The starting design was a nanobody of 119 residues, set against a mostly helical site on a bacterial nucleotidyltransferase. All structures and binding effects here are model predictions, and experiments might show something different.

Target sequence: MSTEVRWHYRFRNFSRAYTLLREALEREVAELNELEREGVIQRFEYTFELAWLTLKDRLEYDGVVLATVTPRNVIREAFAAKLITDGAAWTDMLTDRNLMSHTYDFARFETVIENIRNRYLALLDDLYQRFGLEALE

Starting nanobody sequence: QVQLVESGGGLVQAGGSLRLSCAASGSISDLDPAGWYRQAPGKQRELVAAILLFGFTYYADSVKGRFTISRDNAKNTVYLQMNSLKPGDTAVYYCNLKILTEDSAESYWGQGTQVTVSS

Predicted complex (target, then binder):
Amino acid sequence: MSTEVRWHYRFRNFSRAYTLLREALEREVAELNELEREGVIQRFEYTFELAWLTLKDRLEYDGVVLATVTPRNVIREAFAAKLITDGAAWTDMLTDRNLMSHTYDFARFETVIENIRNRYLALLDDLYQRFGLEALE
Amino acid sequence: QVQLVESGGGLVQAGGSLRLSCAASGSISDLDPAGWYRQAPGKQRELVAAILLFGFTYYADSVKGRFTISRDNAKNTVYLQMNSLKPGDTAVYYCNLKILTEDSAESYWGQGTQVTVSS
């Protein structure tokens, strides 16, 4: 499998996860029970995982050699390569994803879901649009 | 497999309109991205318009405000409404879909439909 095919395949998986996350966010957080809120968080975690891996695969396709393969380093390199524009917001998104992976604080779930809706979804929208257009060829 | 059938091309006077259709056959119900390309004689193929999910669209600068891409998921069909046509829009128009398989991303193209805009 070529590196060109790899980032396209990764991006299609991201797109599927992103679609499910957007659908889960159509309802207000106050309308969601605790299980549904966990579902939104799980969809966000999965979508974010695929987002940074798509950036990784694209950087490698572009010939960037990654000294370390971590979400933080890939976000930094993607910003430097101008694949993303708001490195600070992407870093905040990584921080919130990491907090949600290891917490049982349900009050924090509501706050993170609002941050996803109001801040992070736009970052994922931008990635989707950019790479969706580039996947056409 | 997947077949794309383009229709709606033809000869039209400048200032006129045409609507191109691209019907996809097969089990592809959530097509994203889908696009329309055109190629004029002696020129390279160019992306004219694309449609993604959630209302996201793209248009080449040369067609903004005149062309509209849309999709009917129930019919597995992508449309290109072309208004205020100019002689420079004369080209073969191609529908394009990118389909992901387990080992590849496959690009599907229609056979093309000729659009000719006369003065």

Numbering runs sequentially along each chain, without an antibody scheme. The binder's CDR2 lay across the target's helices, with Leu52 against Tyr128, Gly132 and Leu133, Phe54 against Tyr18, Thr19 and Arg22, and Phe56 against Asp125, Tyr128 and Gln129. The backbone of binder Leu53 and CDR1's Asp32 both hydrogen-bonded to target Tyr128, while CDR3 reached target His8, Arg12 and Ala135.

Trial 1, L52H/T101A, was predicted to be severely damaging, and the starting design remained the running best. The mutant could not be placed reliably on the target. Polar histidine may have suited Leu52's largely hydrophobic surroundings poorly, although CDR3's Thr101, which had only grazed target Tyr9, changed too.

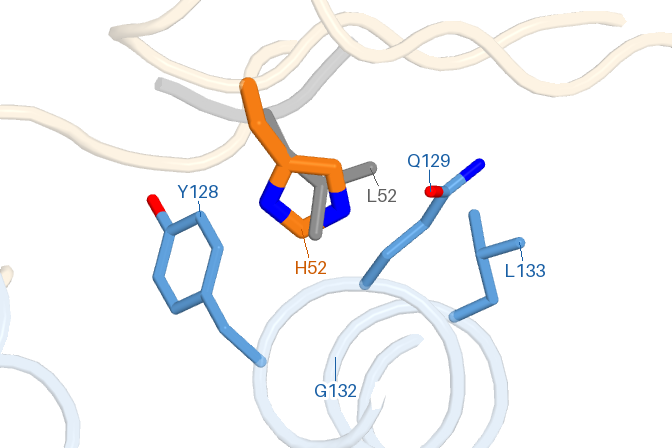
L52H beside target Tyr128, Gly132 and Leu133, with the old side chain gray, the new one orange and target residues blue. Each close-up shows one of several predicted models, with close polar atoms joined by dashes; a bond that most other predictions lack is treated as absent in the text.

Trial 2, N96R/E102Y, was predicted to strengthen binding and became the running best. Both CDR3 positions had scarcely met the target. Now the longer Arg96 lay against target Leu136 and hydrogen-bonded to the backbone of Leu136 and Glu137, while Tyr102 rested on target Tyr9. Either could have contributed.

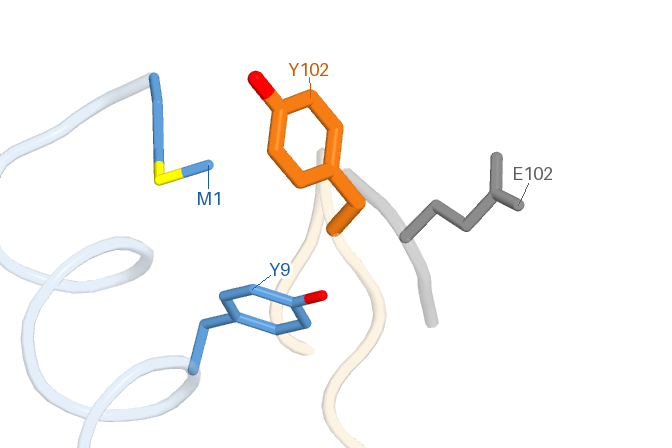
E102Y with target Met1 and Tyr9.

In trial 3, L53M was predicted to be harmless but no improvement, and was not kept. Methionine, similarly hydrophobic, reproduced leucine's packing and backbone hydrogen bond with target Tyr128.

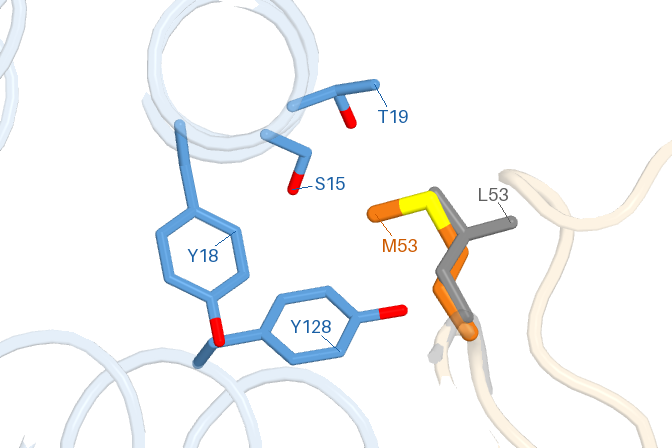
L53M with target Ser15, Tyr18, Thr19 and Tyr128.

A34M, in trial 4, was predicted to be tolerated, leaving the running best unchanged. Like alanine, methionine at this CDR1 position only brushed target Leu136, and neighboring binder Pro33 lost contact with target Gly132.

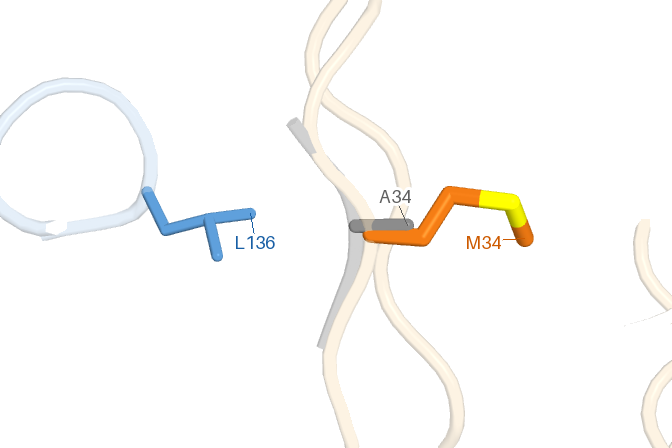
A34M near target Leu136.

Trial 5, Y58V, was predicted to weaken binding and was dropped. This CDR2 position still touched target Leu133, but valine probably covered it less fully than the broad tyrosine ring had.

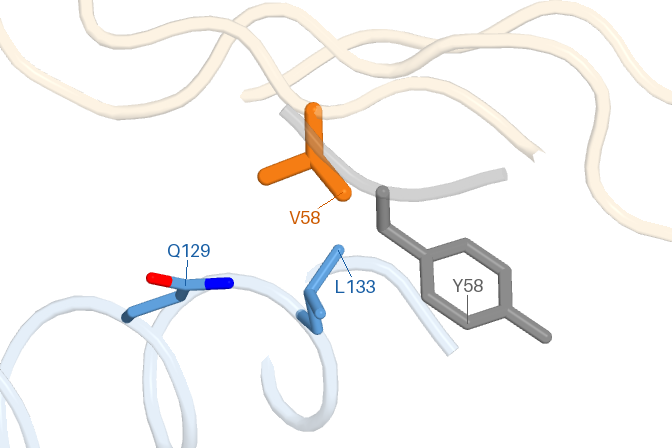
Y58V with target Gln129 and Leu133.

In trial 6, L53R was predicted to be advantageous and gave a new running best. Arginine kept leucine's packing and backbone hydrogen bond with target Tyr128. The binder shifted, and CDR3 lost packing against target His8, Tyr9 and Ala135, so the contacts did not explain the gain.

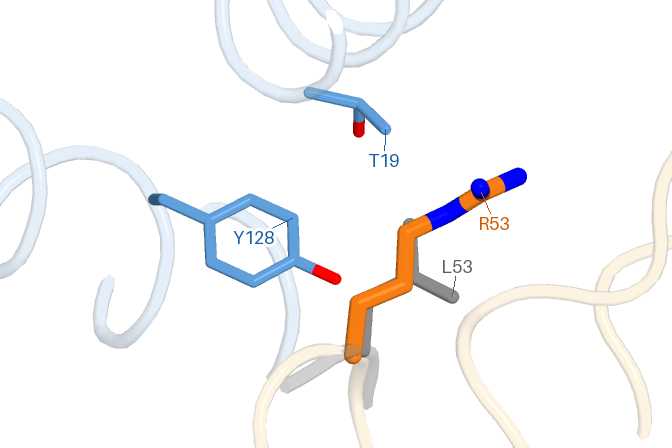
L53R with target Thr19 and Tyr128.

Trial 7, R53F/S107Y, was predicted to be helpful and was carried forward. The binder moved again: Phe53 traded packing on target Tyr128 for Phe11, Arg12 and Ser15, while keeping its backbone bond. Binder Phe54 moved from target Tyr18 and Thr19 to Arg12, Ser15 and Arg16, and Asp32 lost its bond to Tyr128. CDR3's Ser107 had grazed target Leu136, whereas Tyr107 made no lasting contact. The new aromatic packing was a plausible benefit, but neither mutation was tested alone.

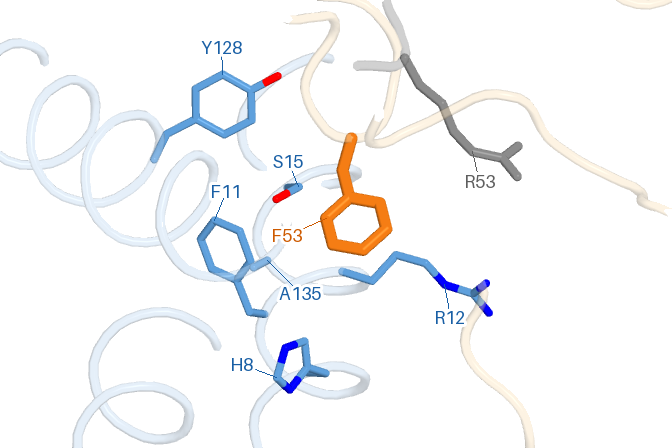
R53F, with the old binder laid onto the new pose, among target Phe11, Arg12, Ser15 and Tyr128.

A34Y, in trial 8, was predicted to be very harmful and was discarded. Tyrosine still only brushed target Leu136, while binder Tyr37 and Arg96 stopped packing there and Lys98 stopped packing on target Ala135. The rigid ring may have crowded its neighbors where flexible methionine had fitted.

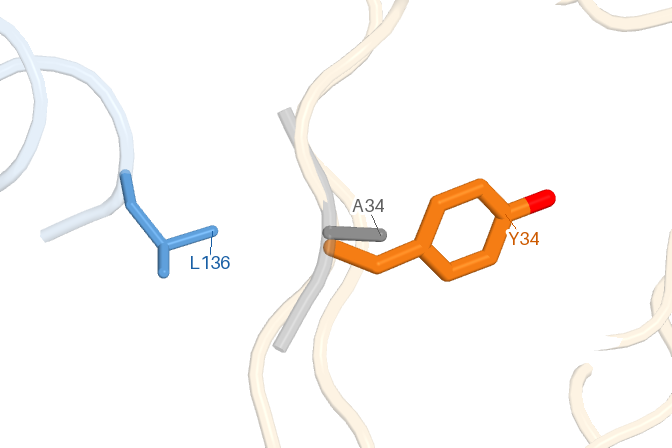
A34Y near target Leu136.

Trial 9, P33L/K98R, was predicted to be damaging, so the running best stood. In CDR1, Leu33 added target Ala135 to proline's contact with Leu136. In CDR3, Arg98 kept lysine's hydrogen bond to target His8 but lost the bond to Ala135's backbone and the packing on Ala135 and Leu136. Binder Tyr37 also left Leu136, and these losses may have outweighed the gains.

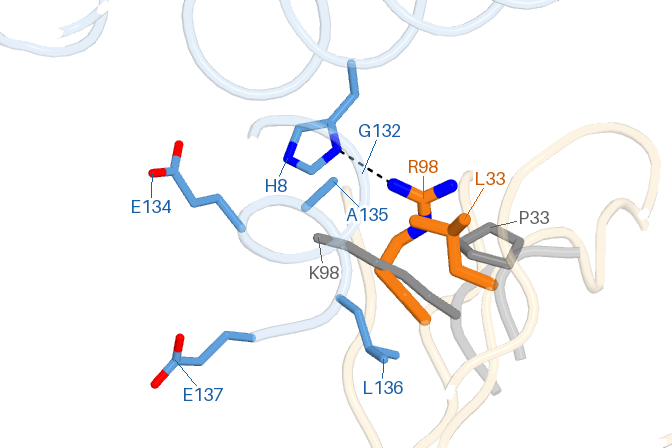
P33L/K98R with target His8, Ala135 and Leu136.

In trial 10, F53G/F54M was predicted to weaken binding greatly and was set aside. Gly53 kept the backbone bond to target Tyr128 but had no side chain to cover Phe11, Arg12 and Ser15. Met54 left Phe54's site for target Tyr18, Thr19, Arg22 and Tyr128, apparently too little to repay the removal of both rings.

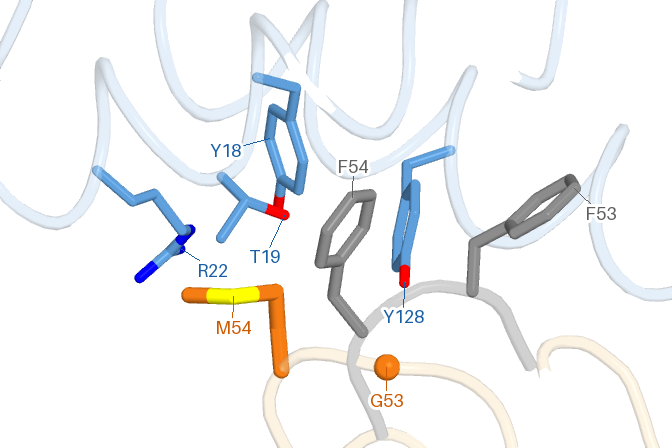
F53G/F54M, with the old binder laid onto the new pose, beside target Tyr18, Thr19, Arg22 and Tyr128.

Trial 11, the reversion R96N, was predicted to be harmful, and arginine stayed. The shorter asparagine lost the packing and backbone hydrogen bond at target Leu136. Binder Leu47 and Tyr107 gained contact there as Tyr37 lost it. This single mutation showed that Arg96 mattered in its own right, probably through its reach.

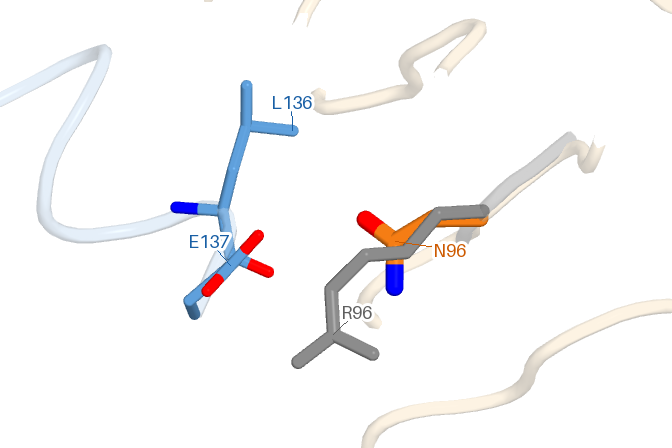
R96N with target Leu136 and Glu137.

F53Q/Y107K, in trial 12, was predicted to weaken binding and was not adopted. The binder shifted, with Gln53 packing on target Thr19 and Tyr128 and hydrogen-bonding to Thr19. Lys107 reached target Glu137 and bonded to its backbone. These polar gains seemingly did not offset the packing lost around target Phe11, Arg12 and Ser15.

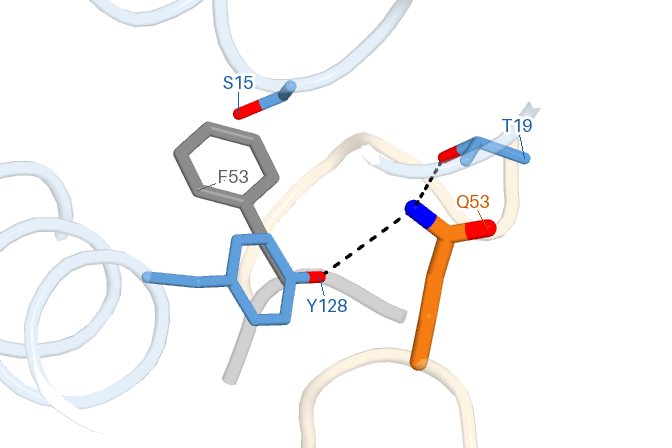
F53Q, with the old binder laid onto the new pose, beside target Ser15, Thr19 and Tyr128.

Trial 13, T101V/D103Y, was predicted to be damaging and was left behind. Both CDR3 residues had only skimmed the target's N-terminal end. Val101 made no stable contact, Tyr103 merely grazed target Val5, and binder Tyr102 lost target Met1, so the added hydrophobic surface apparently found little to cover.

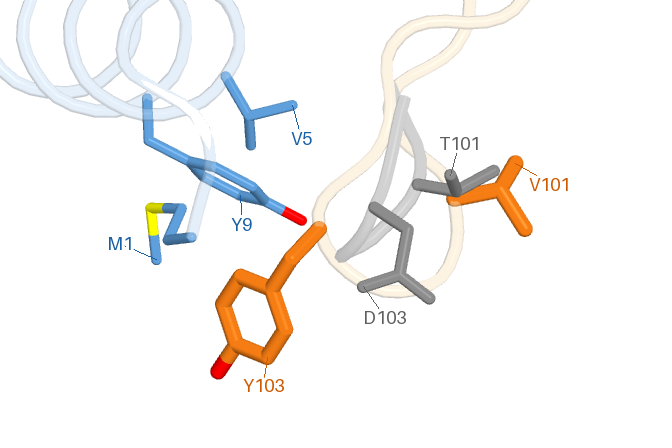
T101V/D103Y with target Met1, Val5 and Tyr9.

In trial 14, P33L/F53R was predicted to strengthen binding and became the running best. Leu33 extended proline's contact with target Leu136 to Gly132 and Leu133. As the binder shifted, Arg53 lay against target Thr19 and Tyr128, away from Phe11, and Phe54 returned to target Tyr18. Binder Asp32 regained its bond to Tyr128 and added a backbone bond. Each mutation had a mixed history, which suggested that their value depended on their surroundings.

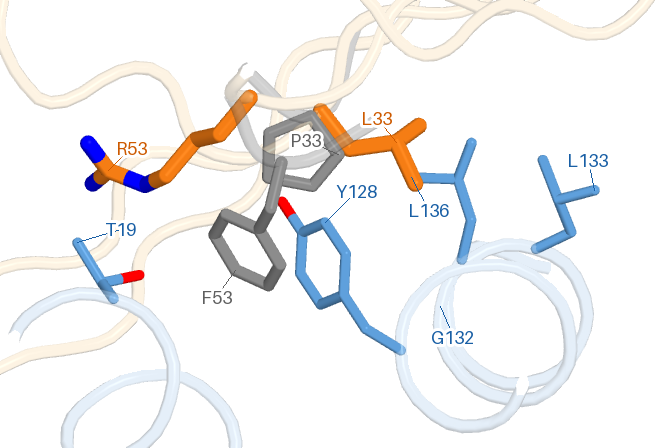
P33L/F53R, with the old binder laid onto the new pose, among target Thr19, Tyr128, Gly132, Leu133 and Leu136.

Trial 15, R53V/A105G, was predicted to be highly damaging and was dropped. Val53 kept the backbone bond but packed on target Ser15 instead of Thr19 and Tyr128, and Gly105 gave up alanine's CDR3 contact with target Arg12. In the shifted pose, binder Asp32 lost its bonds to Tyr128 and Leu33 left target Leu133, plausibly adding to the cost.

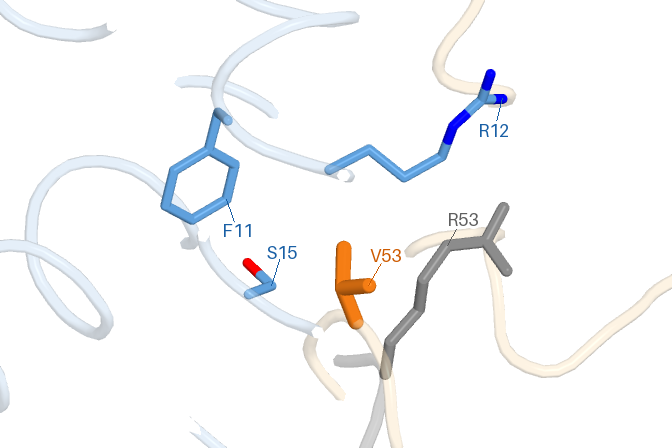
R53V, with the old binder laid onto the new pose, near target Phe11, Arg12 and Ser15.

In trial 16, R53P/R96N was predicted to weaken binding sharply and was not kept. Pro53 retained the backbone bond but moved to target Phe11 and Ser15, and binder Asp32 and Leu33 suffered the same losses as before. Asn96 touched target Leu136 without arginine's hydrogen bond. Since R96N had been unfavorable alone, proline could not take all the blame.

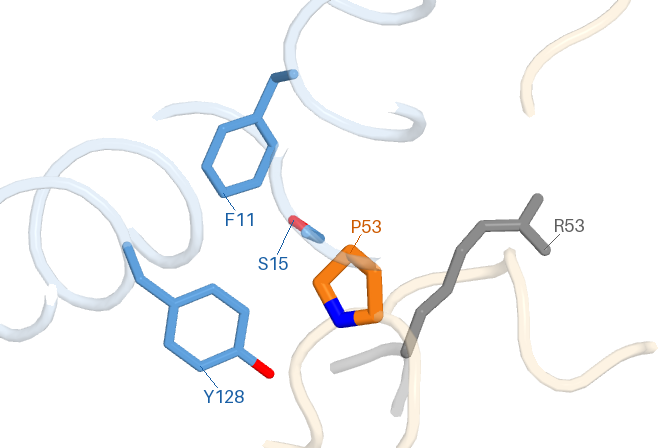
R53P, with the old binder laid onto the new pose, near target Phe11, Ser15 and Tyr128.

The best design overall came from trial 14 and carried P33L/L53R/N96R/E102Y/S107Y. It had a confidently modelled interface and was predicted to bind far better than the start.

Final nanobody sequence: QVQLVESGGGLVQAGGSLRLSCAASGSISDLDLAGWYRQAPGKQRELVAAILRFGFTYYADSVKGRFTISRDNAKNTVYLQMNSLKPGDTAVYYCRLKILTYDSAEYYWGQGTQVTVSS

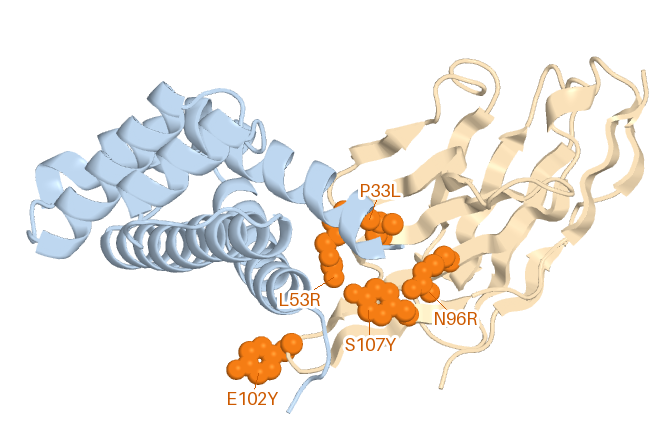
The whole final complex, with the target pale blue, the binder pale orange and side chains that differ from the start as orange spheres.

The predictions favored a binder centered on target Tyr128, held by hydrogen bonds from Asp32 and the backbone of position 53. That backbone bond survived even unfavorable changes, so it was not enough alone. Position 53 did best with a large side chain, arginine alongside Leu33 or phenylalanine in another pose. Around it, the favored design placed Leu52 on Tyr128, Phe54 on target Tyr18, Thr19 and Arg22, Phe56 on Asp125, Tyr128 and Gln129, and the Tyr58 ring on Leu133.

At target Leu136, the predictions favored packing from binder Leu33 and Tyr37, with a long Arg96 reaching the backbone. CDR3 completed the interface through packing on target Arg12 and Arg16 and backbone bonds to Arg16. The clearest changes to avoid were tyrosine at binder position 34, valine at 58 and asparagine at 96. Histidine at 52, arginine at 98, hydrophobic replacements at 101 and 103, and glycine, valine, proline or glutamine at 53 were also disfavored, though only in combination with other mutations.